The target is the YubB ferredoxin-like domain-containing protein from Bacteroidaceae, or possibly just one domain of it.

Target sequence: MANWCSTDYMFVGATENARRLLADLEQAVCADSWLAYVRKALLPESCGMDIPCRGEVSYLDDELHEYSDGLAGVRFSTETAWCACEELMQRIADKYALHPYYYTEEPGMGIFQTNDAEGVYFSARYMVDSESKGCEYFDDFEEVASVIREMTGIEVRQFEDVEPMLTEWNGHSFLLVHEIEIV

Starting minibinder: MEFPFRELAERYLDEFLRRGYTREGYDETIREIYAEAFGIPLEEDSDRDDIPAPYYRYILRLLLFAIFRYRNR

The two are predicted to dock like this:
């Protein structure tokens, strides 16, 4: 039984390194097991090490995200058991001399986290999950306050007020608001 | 247009609350909802089988809806 953690990645660095990783990940997602391929073909020097990770690549963008100054990013997403497989991903990043930016979430445990403090690749700082609109991501609390006002008529001024005011809200649908933690 | 998982999530809410807000509590409850929806027998030693992530996340979202409604009654 797995408690699934969903993670979005942008691995960023020199364009030639990002291109090598993209090509290798394209091979990995075509294999019977992307993890077995990664462990054997991409990280053979870590063979025999017990690096925990169980899951799958759920999305791979087949085009590089090109930036200024000779930088590029590889965009992909995973569904993994219990955690984001942080150690495995750091080892891949180190192998290709890339930096692994991510956003990860595990809603049951209230985990909504990014390491992108500057917000260059993952700028969202709030997630609103509503029955009528689903999951929506926002950079600013003012946008969240606007959605809450539209849906409930309630005016909130700061994130800390949301939970108390929604607890008193007696609507027939649900509305959850999460702050994305910078780690 | 109602989904069978929504009705099941609401029926299993009391059991979830007894289990608690833990990863184990979510996993056990969601596994039972999934198994009932597909008519799969629950065996004591079958906890190694993973629910496909799309179904797990969908059932989890509906369970969170049921929890939200419970807290706002």
């Amino acid at each position: 039984m797995a408690n699934w953690c969903s993670t979005d990645y942008m691995f960023v660095g020199a364009t030639e390194n990002a291109r090598r990783l993209l090509a290798d990940l394209e091979q990995a997602v075509c294999a019977d097991s992307w993890l077995a391929y990664v462990r054997k073909a991409l990280l053979p020097e870590s063979c025999g090490m017990d690096i925990p990770c169980r899951g799958e690549v759920s999305y791979l963008d087949d085009e590089l995200h090109e930036y200024s100054d000779g930088l590029a990013g590889v965009r992909f997403s995973t569904e993994t058991a219990w955690c984001a497989c942080e150690e495995l991903m750091q080892r891949i990043a180190d192998k290709y001399a890339l930096h692994p930016y991510y956003y990860t979430e595990e809603p049951g445990m209230g985990i909504f986290q990014t390491n992108d403090a500057e917000g260059v690749y993952f700028s969202a700082r709030y997630m609103v999950d509503s029955e009528s609109k689903g999951c929506e991501y926002f950079d600013d609390f003012e946008e969240v306050a606007s959605v809450i006002r539209e849906m409930t008529g309630i005016e909130v001024r700061q994130f800390e007020d949301v939970e108390p005011m929604l607890t008193e809200w007696n609507g027939h649908s649900f509305l959850l608001v999460h702050e994305i933690e910078i780690v | 247009m109602e989904f069978p998982f929504r009705e099941l999530a609401e029926r299993y809410l009391d059991e979830f609350l007894r289990r608690g807000y833990t990863r184990e509590g979510y996993d056990e409850t969601i596994r039972e909802i999934y198994a009932e929806a597909f008519g799969i027998p629950l065996e004591e030693d079958s906890d190694r089988d993973d629910i496909p992530a799309p179904y797990y996340r969908y059932i989890l979202r509906l369970l969170l809806f049921a929890i939200f409604r419970y807290r706002n009654r």

Every structure and binding effect described here is a computer prediction, with nothing measured in the lab.

What does Ala53→Pro do near the start of the binder's third helix?

Prediction: The modelled interface improves. Proline rests against the target's Trp4 and Glu79, just as alanine did, and the binder's Tyr56 gains a hydrogen bond to the target's Glu106. Proline restricts the backbone and is often comfortable in a helix's first turn, so it may help by steadying this segment. Pro53 joins the baseline, the best design so far.

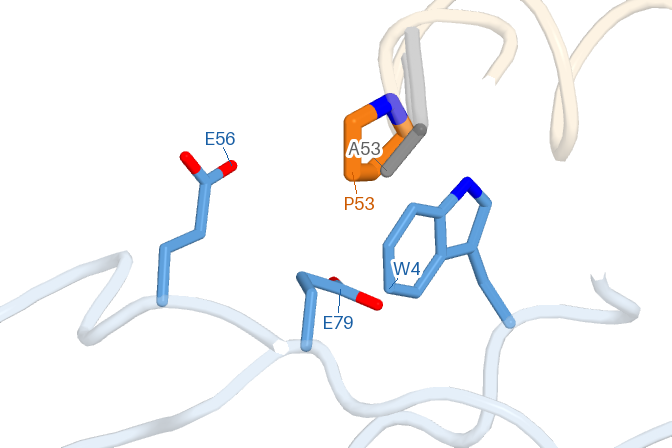
Ala53→Pro beside the target's Trp4, Glu56 and Glu79, with the old side chain in gray, the new one in orange and target residues in blue. Only one of the repeated predictions is pictured each time, with dashes for its possible hydrogen bonds; the discussion ignores those that don't recur across predictions.

How does Pro53→Leu compare at the same position?

Prediction: This edit is predicted to be deleterious. The variant cannot be placed reliably on the target, so leucine's contacts are unknown. Since both alanine and proline fit against the target's Trp4 and Glu79, the spot may simply suit a compact side chain. Proline stays.

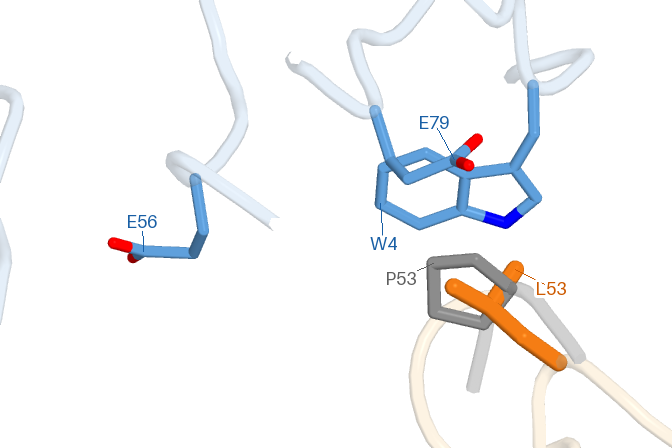
Pro53→Leu with the target's Trp4, Glu56 and Glu79.

What happens with Tyr26→Arg, in the binder's second helix?

Prediction: Predicted affinity falls sharply. Tyrosine lies against Gly108 in a target loop, whereas the arginine variant has no dependable binding position. Glycine leaves the backbone exposed, and a flat ring probably covers that surface better than a flexible, charged chain. The baseline keeps Tyr26.

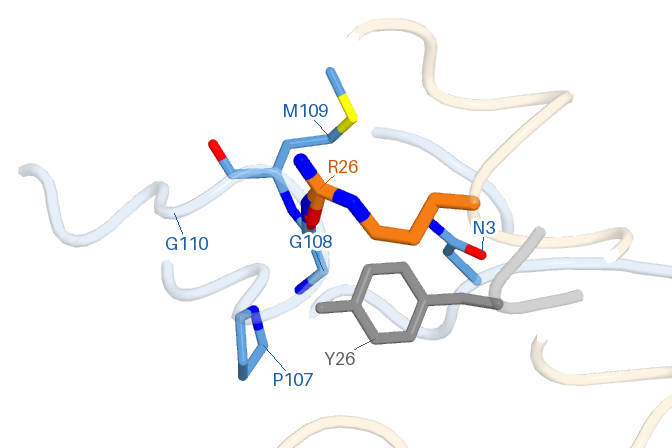
Tyr26→Arg near the target's Asn3 and the stretch from Pro107 to Gly110.

And Ile51→Val, in the loop leading into the binder's third helix?

Prediction: The edit is predicted to be advantageous. Isoleucine touched the target's Met1 and made a backbone hydrogen bond to Trp4. Valine, one carbon smaller, meets the target's Glu56 instead.

The surroundings adjust too. The binder's Ile30 and Leu42 now reach the target's Met1, and the backbone of binder Asp49 bonds to target Arg54. Meanwhile, binder Asp50 loses target Trp4 and Arg54, and binder Pro53 loses target Glu79. The smaller side chain may let the loop settle differently, but no single contact explains the gain. Val51 is carried forward.

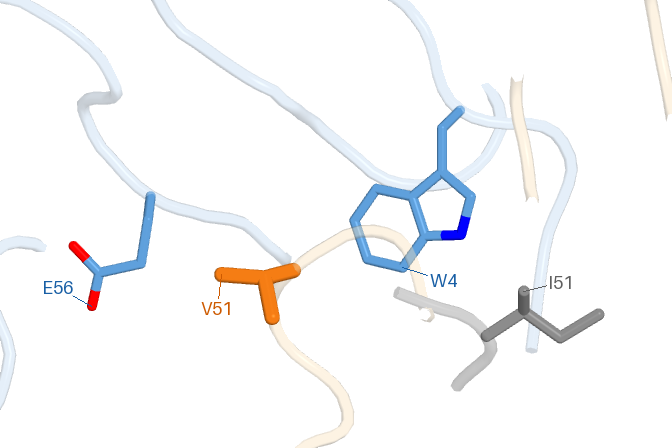
Ile51→Val with the target's Trp4 and Glu56, the old binder overlaid on the new pose.

What comes of Asn72→Tyr, near the binder's C-terminus?

Prediction: Predicted affinity rises. Asparagine touched and hydrogen-bonded to Thr167 on a target helix. Tyrosine spans more of that helix, laying its ring against Leu166 and Thr167 while hydrogen-bonding to Glu163. A broad ring with a polar tip seems well matched to this mixed surface.

At the other end of the interface, the binder's Asp27 and Asp50 gain contacts with the target's first two residues. The binder's Ile30 and Leu42 let go of target Met1, and its Arg23 loses a backbone bond to target Asn3. The baseline now carries Pro53/Val51/Tyr72.

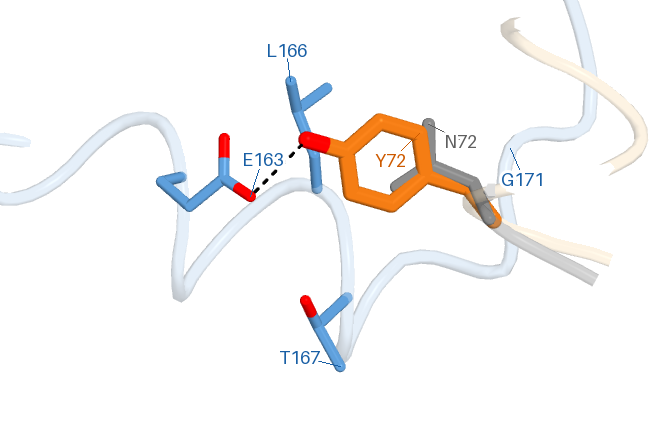
Asn72→Tyr with the target's Glu163, Leu166, Thr167 and Gly171, the old binder overlaid on the new pose.

Next door in the binder, what is the effect of Arg71→Lys?

Prediction: The modelled interface deteriorates. Arginine had no lasting contact with the target, while lysine forms a salt bridge to the target's Glu163, and binder Arg23 regains its backbone bond to target Asn3. These contacts do not explain the decline, a reminder that an extra salt bridge need not make a better design. Arg71 is retained.

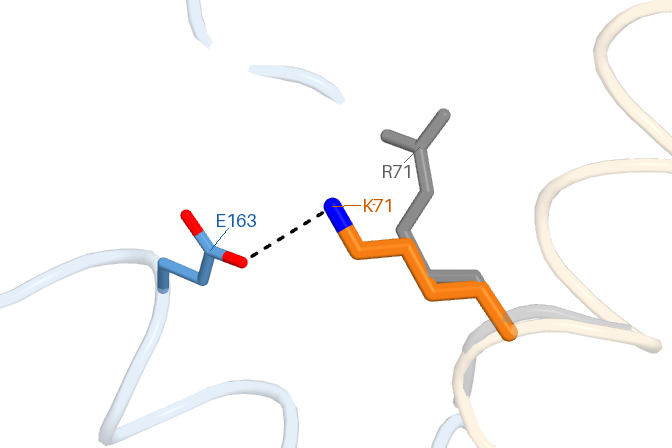
Arg71→Lys and the target's Glu163.

Does Asp47→Glu, in the binder's loop, make a difference?

Prediction: It is predicted to be neutral. Aspartate only grazed the target's Met1, and the longer glutamate finds no consistent partner. Nearby, the binder's Arg48 and Asp49 pick up the target's Glu56 and Arg54, while its Asp27 and Asp50 lose contacts with the target's N-terminus. The gains and losses may roughly cancel, and the baseline is unchanged.

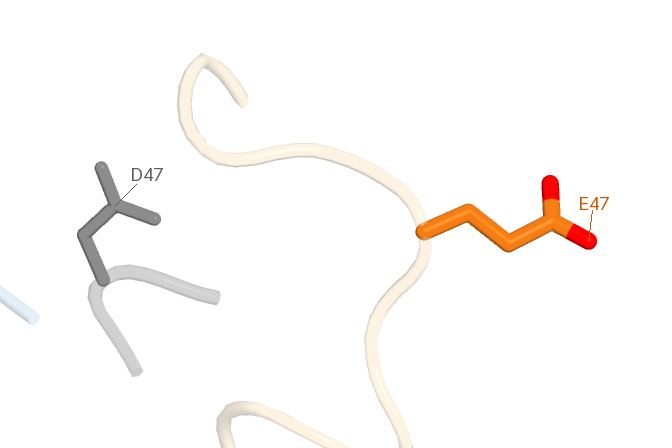
Asp47→Glu, with the old binder overlaid on the new pose and no target residue near enough to be drawn.

What about Arg48→Asn, one step along the same loop?

Prediction: Predicted affinity falls. Arginine held no steady contact with the target, and asparagine merely brushes its Arg54. The bigger change involves the binder's Asp50, which leaves the target's Met1 and Ala2 for Gly55 and Glu56, as the backbone of binder Asp47 bonds to target Arg54. Removing a positive charge from this acidic loop may alter how it sits, so the effect could be indirect. The edit is dropped.

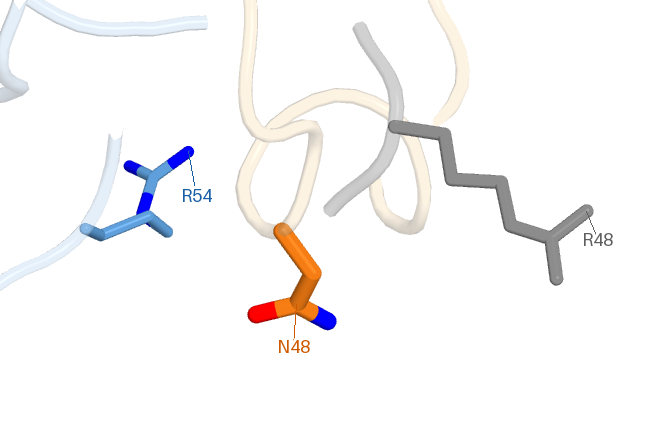
Arg48→Asn and the target's Arg54, with the old binder overlaid on the new pose.

How does the binder's third helix respond to Phe68→Tyr?

Prediction: The edit is predicted to be severely damaging. Phenylalanine nestles among the target's Leu166, Gly171, Phe174, Leu175 and Leu176, but tyrosine keeps only Phe174 and Leu176. This largely hydrophobic pocket probably has neither room nor a partner for the added hydroxyl. Farther away, binder Arg57 gains a hydrogen bond to target Ser6, and binder Asp50 loses one to target Ala2. Phe68 stays.

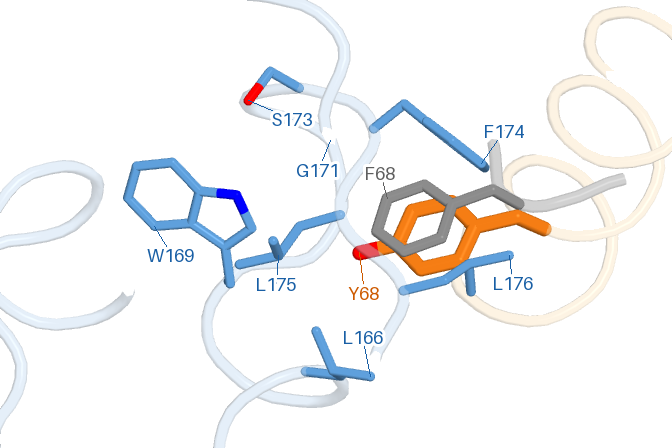
Phe68→Tyr among target residues including Leu166, Gly171, Phe174, Leu175 and Leu176.

What follows from Arg57→Met, earlier in that helix?

Prediction: The modelled interface deteriorates badly. Arginine forms a salt bridge with the target's Glu79, hydrogen-bonds to the backbone of Trp4 and leans on Ser6. Methionine is long but uncharged, and it touches only the target's Pro107. The binder's Asp27, Arg31 and Asp50 also lose contacts with the target's N-terminus. Arginine's polar head appears to be what this site needs, and the baseline keeps it.

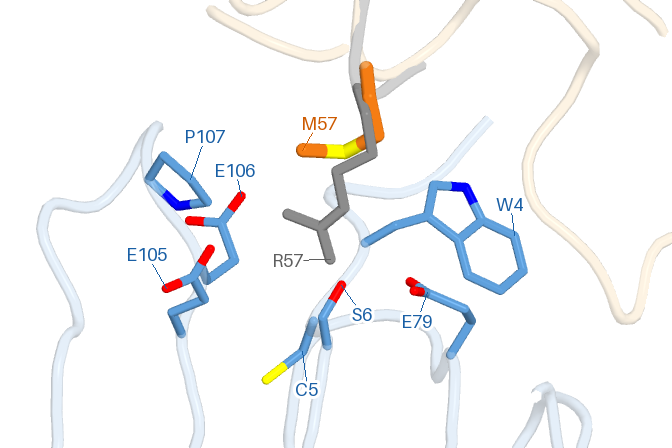
Arg57→Met with target residues including Trp4, Ser6, Glu79 and Pro107.

Is the picture any different with Arg57→Phe?

Prediction: Here too, predicted affinity drops steeply. The ring reaches the target's Trp4, Ser6 and Pro107, but it can supply neither the salt bridge nor the hydrogen bond. Although the binder's Arg61 and Phe65 add some packing, its Tyr56 loses target Glu106 and its Phe68 slips off target Phe174 and Leu175. Together, the two variants suggest that hydrophobic bulk cannot replace charge and hydrogen bonding here. Arg57 remains.

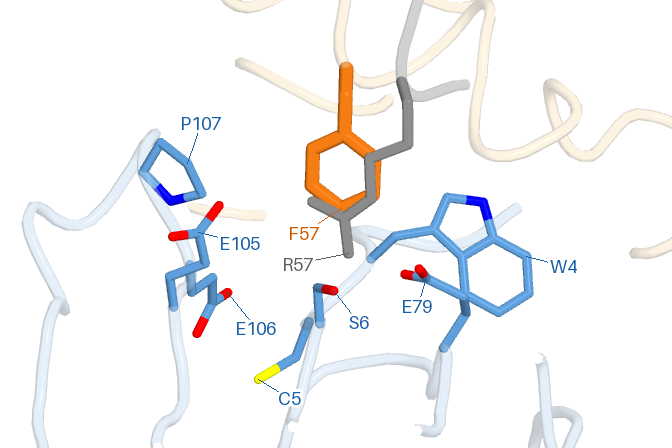
Arg57→Phe with target residues including Trp4, Ser6, Glu79 and Pro107.

Where does Phe65→Tyr, also in the third helix, leave the design?

Prediction: It is predicted to be strongly deleterious. Phenylalanine sits against the target's Glu131 and Phe174, whereas tyrosine holds only Phe174 and gains no hydrogen bond. The hydroxyl may nudge the ring out of place. The binder's loop changes as well, with Asp50 releasing the target's Met1 and Ala2 and Asp49 meeting the target's Arg54. The baseline keeps Phe65.

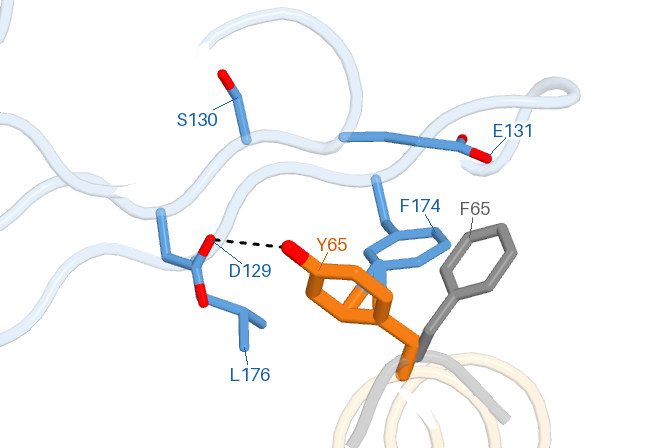
Phe65→Tyr with target residues including Glu131, Phe174 and Leu176.

What does Leu60→Glu bring to the middle of that helix?

Prediction: A large fall in predicted affinity. Leucine covers the target's Pro107 and Gly108. Glutamate still touches Pro107 and hydrogen-bonds to the backbone of Gly108, but it puts a negative charge on a nonpolar patch beside the target's Glu106, which is likely to be costly.

The binder's Tyr26 and Tyr56 lose their hydrogen bonds to target Gly108 and Glu106, respectively. New contacts from the binder's Tyr21 and Arg23 to the same stretch evidently do not compensate, and the edit is set aside.

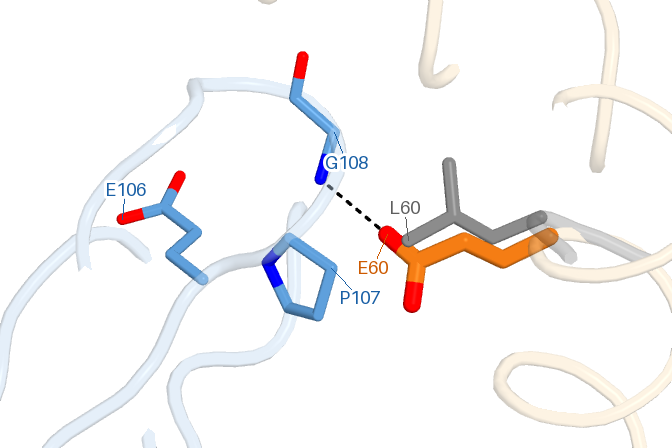
Leu60→Glu with the target's Glu106, Pro107 and Gly108.

One helical turn earlier, how does Tyr56→Val fare?

Prediction: The modelled interface deteriorates greatly. Tyrosine links two parts of the target, resting on Asn3 and Trp4 while hydrogen-bonding to Asn3 and Glu106. With valine, no trustworthy arrangement of the complex emerges. Its short side chain has no hydroxyl and presumably cannot span that gap, so Tyr56 is kept.

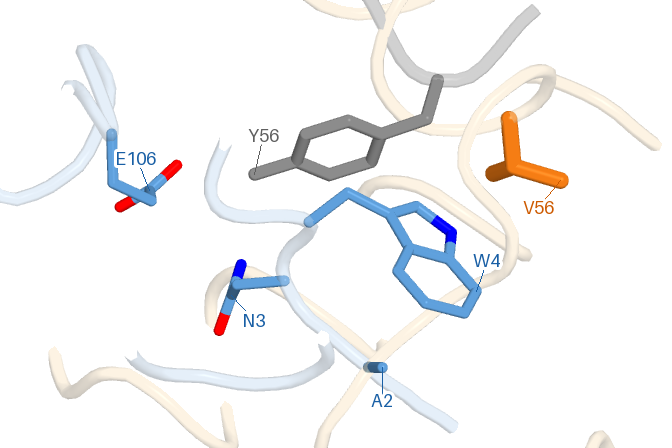
Tyr56→Val with the target's Ala2, Asn3, Trp4 and Glu106, the variant overlaid on the earlier design's pose.

Back at binder position 60, what is the result of Leu60→His?

Prediction: This edit is predicted to be highly damaging. The variant's placement is too uncertain to say what histidine touches. A rigid, polar ring is plausibly a poor substitute for leucine's nonpolar fit over the target's Pro107 and Gly108. The baseline stands.

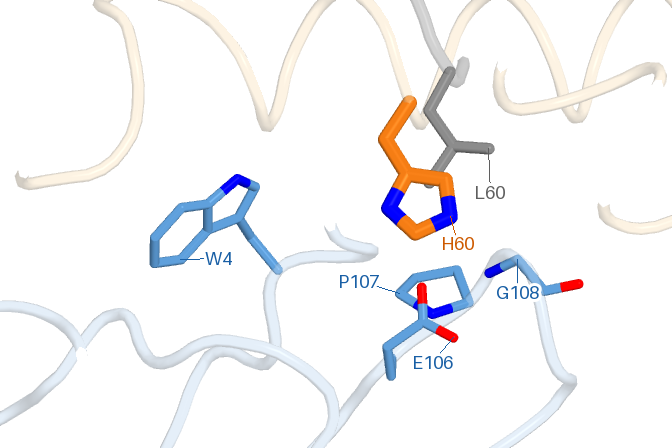
Leu60→His with the target's Trp4, Glu106, Pro107 and Gly108.

How does Asp50→Tyr play out in the binder's loop?

Prediction: Predicted affinity falls by a wide margin. In the baseline, aspartate hydrogen-bonds to the backbone of the target's Met1 and Ala2, touches Met1 and Trp4, and forms a salt bridge with Arg54. The tyrosine variant finds no convincing way to dock. Losing the charge and adding a bulky ring could both contribute. Asp50 is retained.

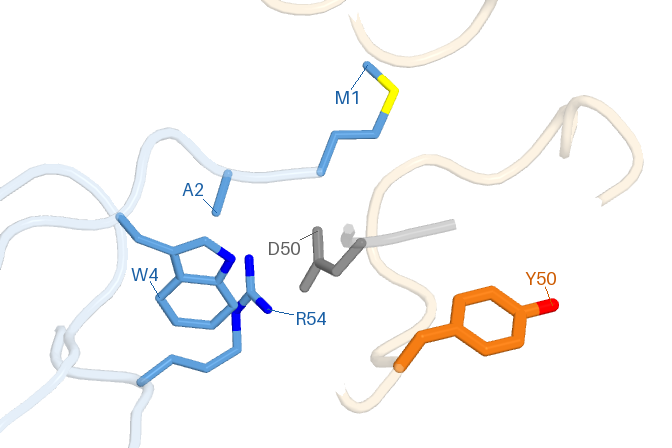
Asp50→Tyr with the target's Met1, Ala2, Trp4 and Arg54, the variant overlaid on the earlier design's pose.

What happens when Arg61→Lys swaps one positive side chain for another in the third helix?

Prediction: The swap is predicted to be deleterious. Arginine pairs with the target's Asp129 and also hydrogen-bonds to the backbone of Ser130. Lysine preserves the salt bridge and touches target Phe174, but the Ser130 bond disappears. The binder shifts on the target, and among other changes its Asp50 releases target Met1 and Ala2. Arginine's broad, forked tip probably holds both partners more easily, and it stays.

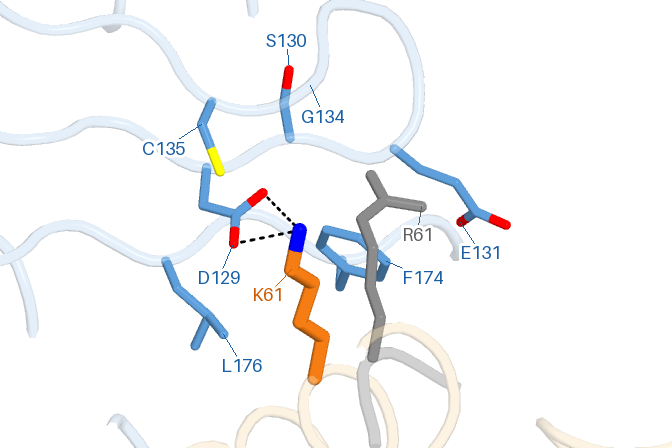
Arg61→Lys with target residues including Asp129, Ser130, Glu131 and Phe174.

And how does Leu60→Val compare with the baseline?

Prediction: The modelled interface deteriorates markedly, and the binder's position becomes uncertain. Valine is nonpolar, but it is shorter than leucine and less at home in a helix, so it may fail to cover the target's Pro107 and Gly108. Alongside the glutamate and histidine variants, this suggests that leucine's shape matters as well as its hydrophobicity. Leu60 remains.

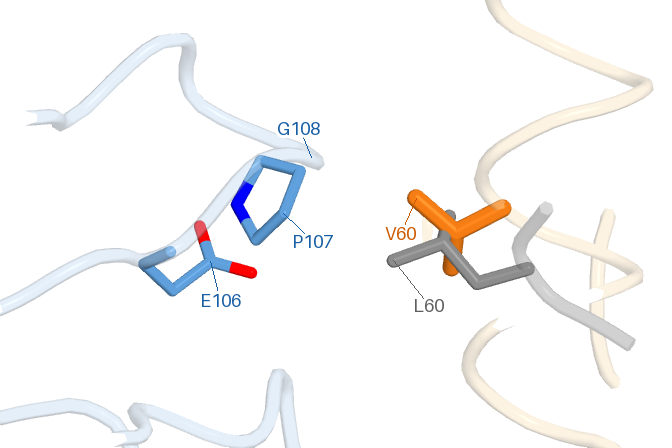
Leu60→Val with the target's Glu106, Pro107 and Gly108.

The best design overall is therefore Ile51→Val/Ala53→Pro/Asn72→Tyr. It is predicted to be a large improvement on the start, and its interface is modelled with confidence.

Final sequence: MEFPFRELAERYLDEFLRRGYTREGYDETIREIYAEAFGIPLEEDSDRDDVPPPYYRYILRLLLFAIFRYRYR

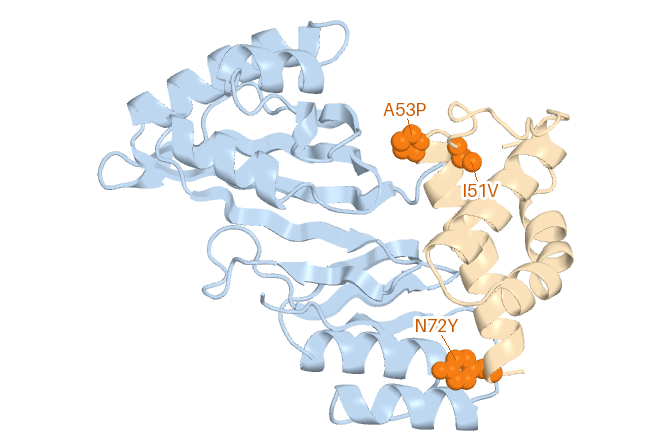
The final complex, with the target in pale blue, the binder in pale orange and the side chains that differ from the start as orange spheres.

For this target, the predictions favor a binder whose third helix carries most of the interface, with nonpolar and polar side chains each in their place. Binder Leu60 and Tyr26 cover the target's Pro107–Gly108 loop, while binder Phe65 and Phe68 flank target Phe174, the latter filling a hydrophobic pocket. Tyrosine suits binder positions 56 and 72, where the ring finds a surface and the hydroxyl finds a partner. Arginines at binder positions 57 and 61 each combine a salt bridge, to target Glu79 and Asp129 respectively, with a hydrogen bond to the target backbone.

Around the target's N-terminus and Trp4, the predictions favor compact binder residues: an acidic Asp50, Val51 and a rigid Pro53. In the final model, Val51 makes the backbone bond to Trp4 once seen with isoleucine and no longer touches target Glu56, so the loop's exact contacts deserve some caution.

The changes to avoid in the binder, going by these predictions, are hydroxyls on the rings at 65 and 68, a polar or shorter side chain at 60, nonpolar replacements at 57, bulk at 50 or 53, and loss of the ring at 26 or 56. They also favor arginine over lysine at 61 and 71, and over asparagine at 48, even though the arginines at 48 and 71 make no steady contact with the target in this design.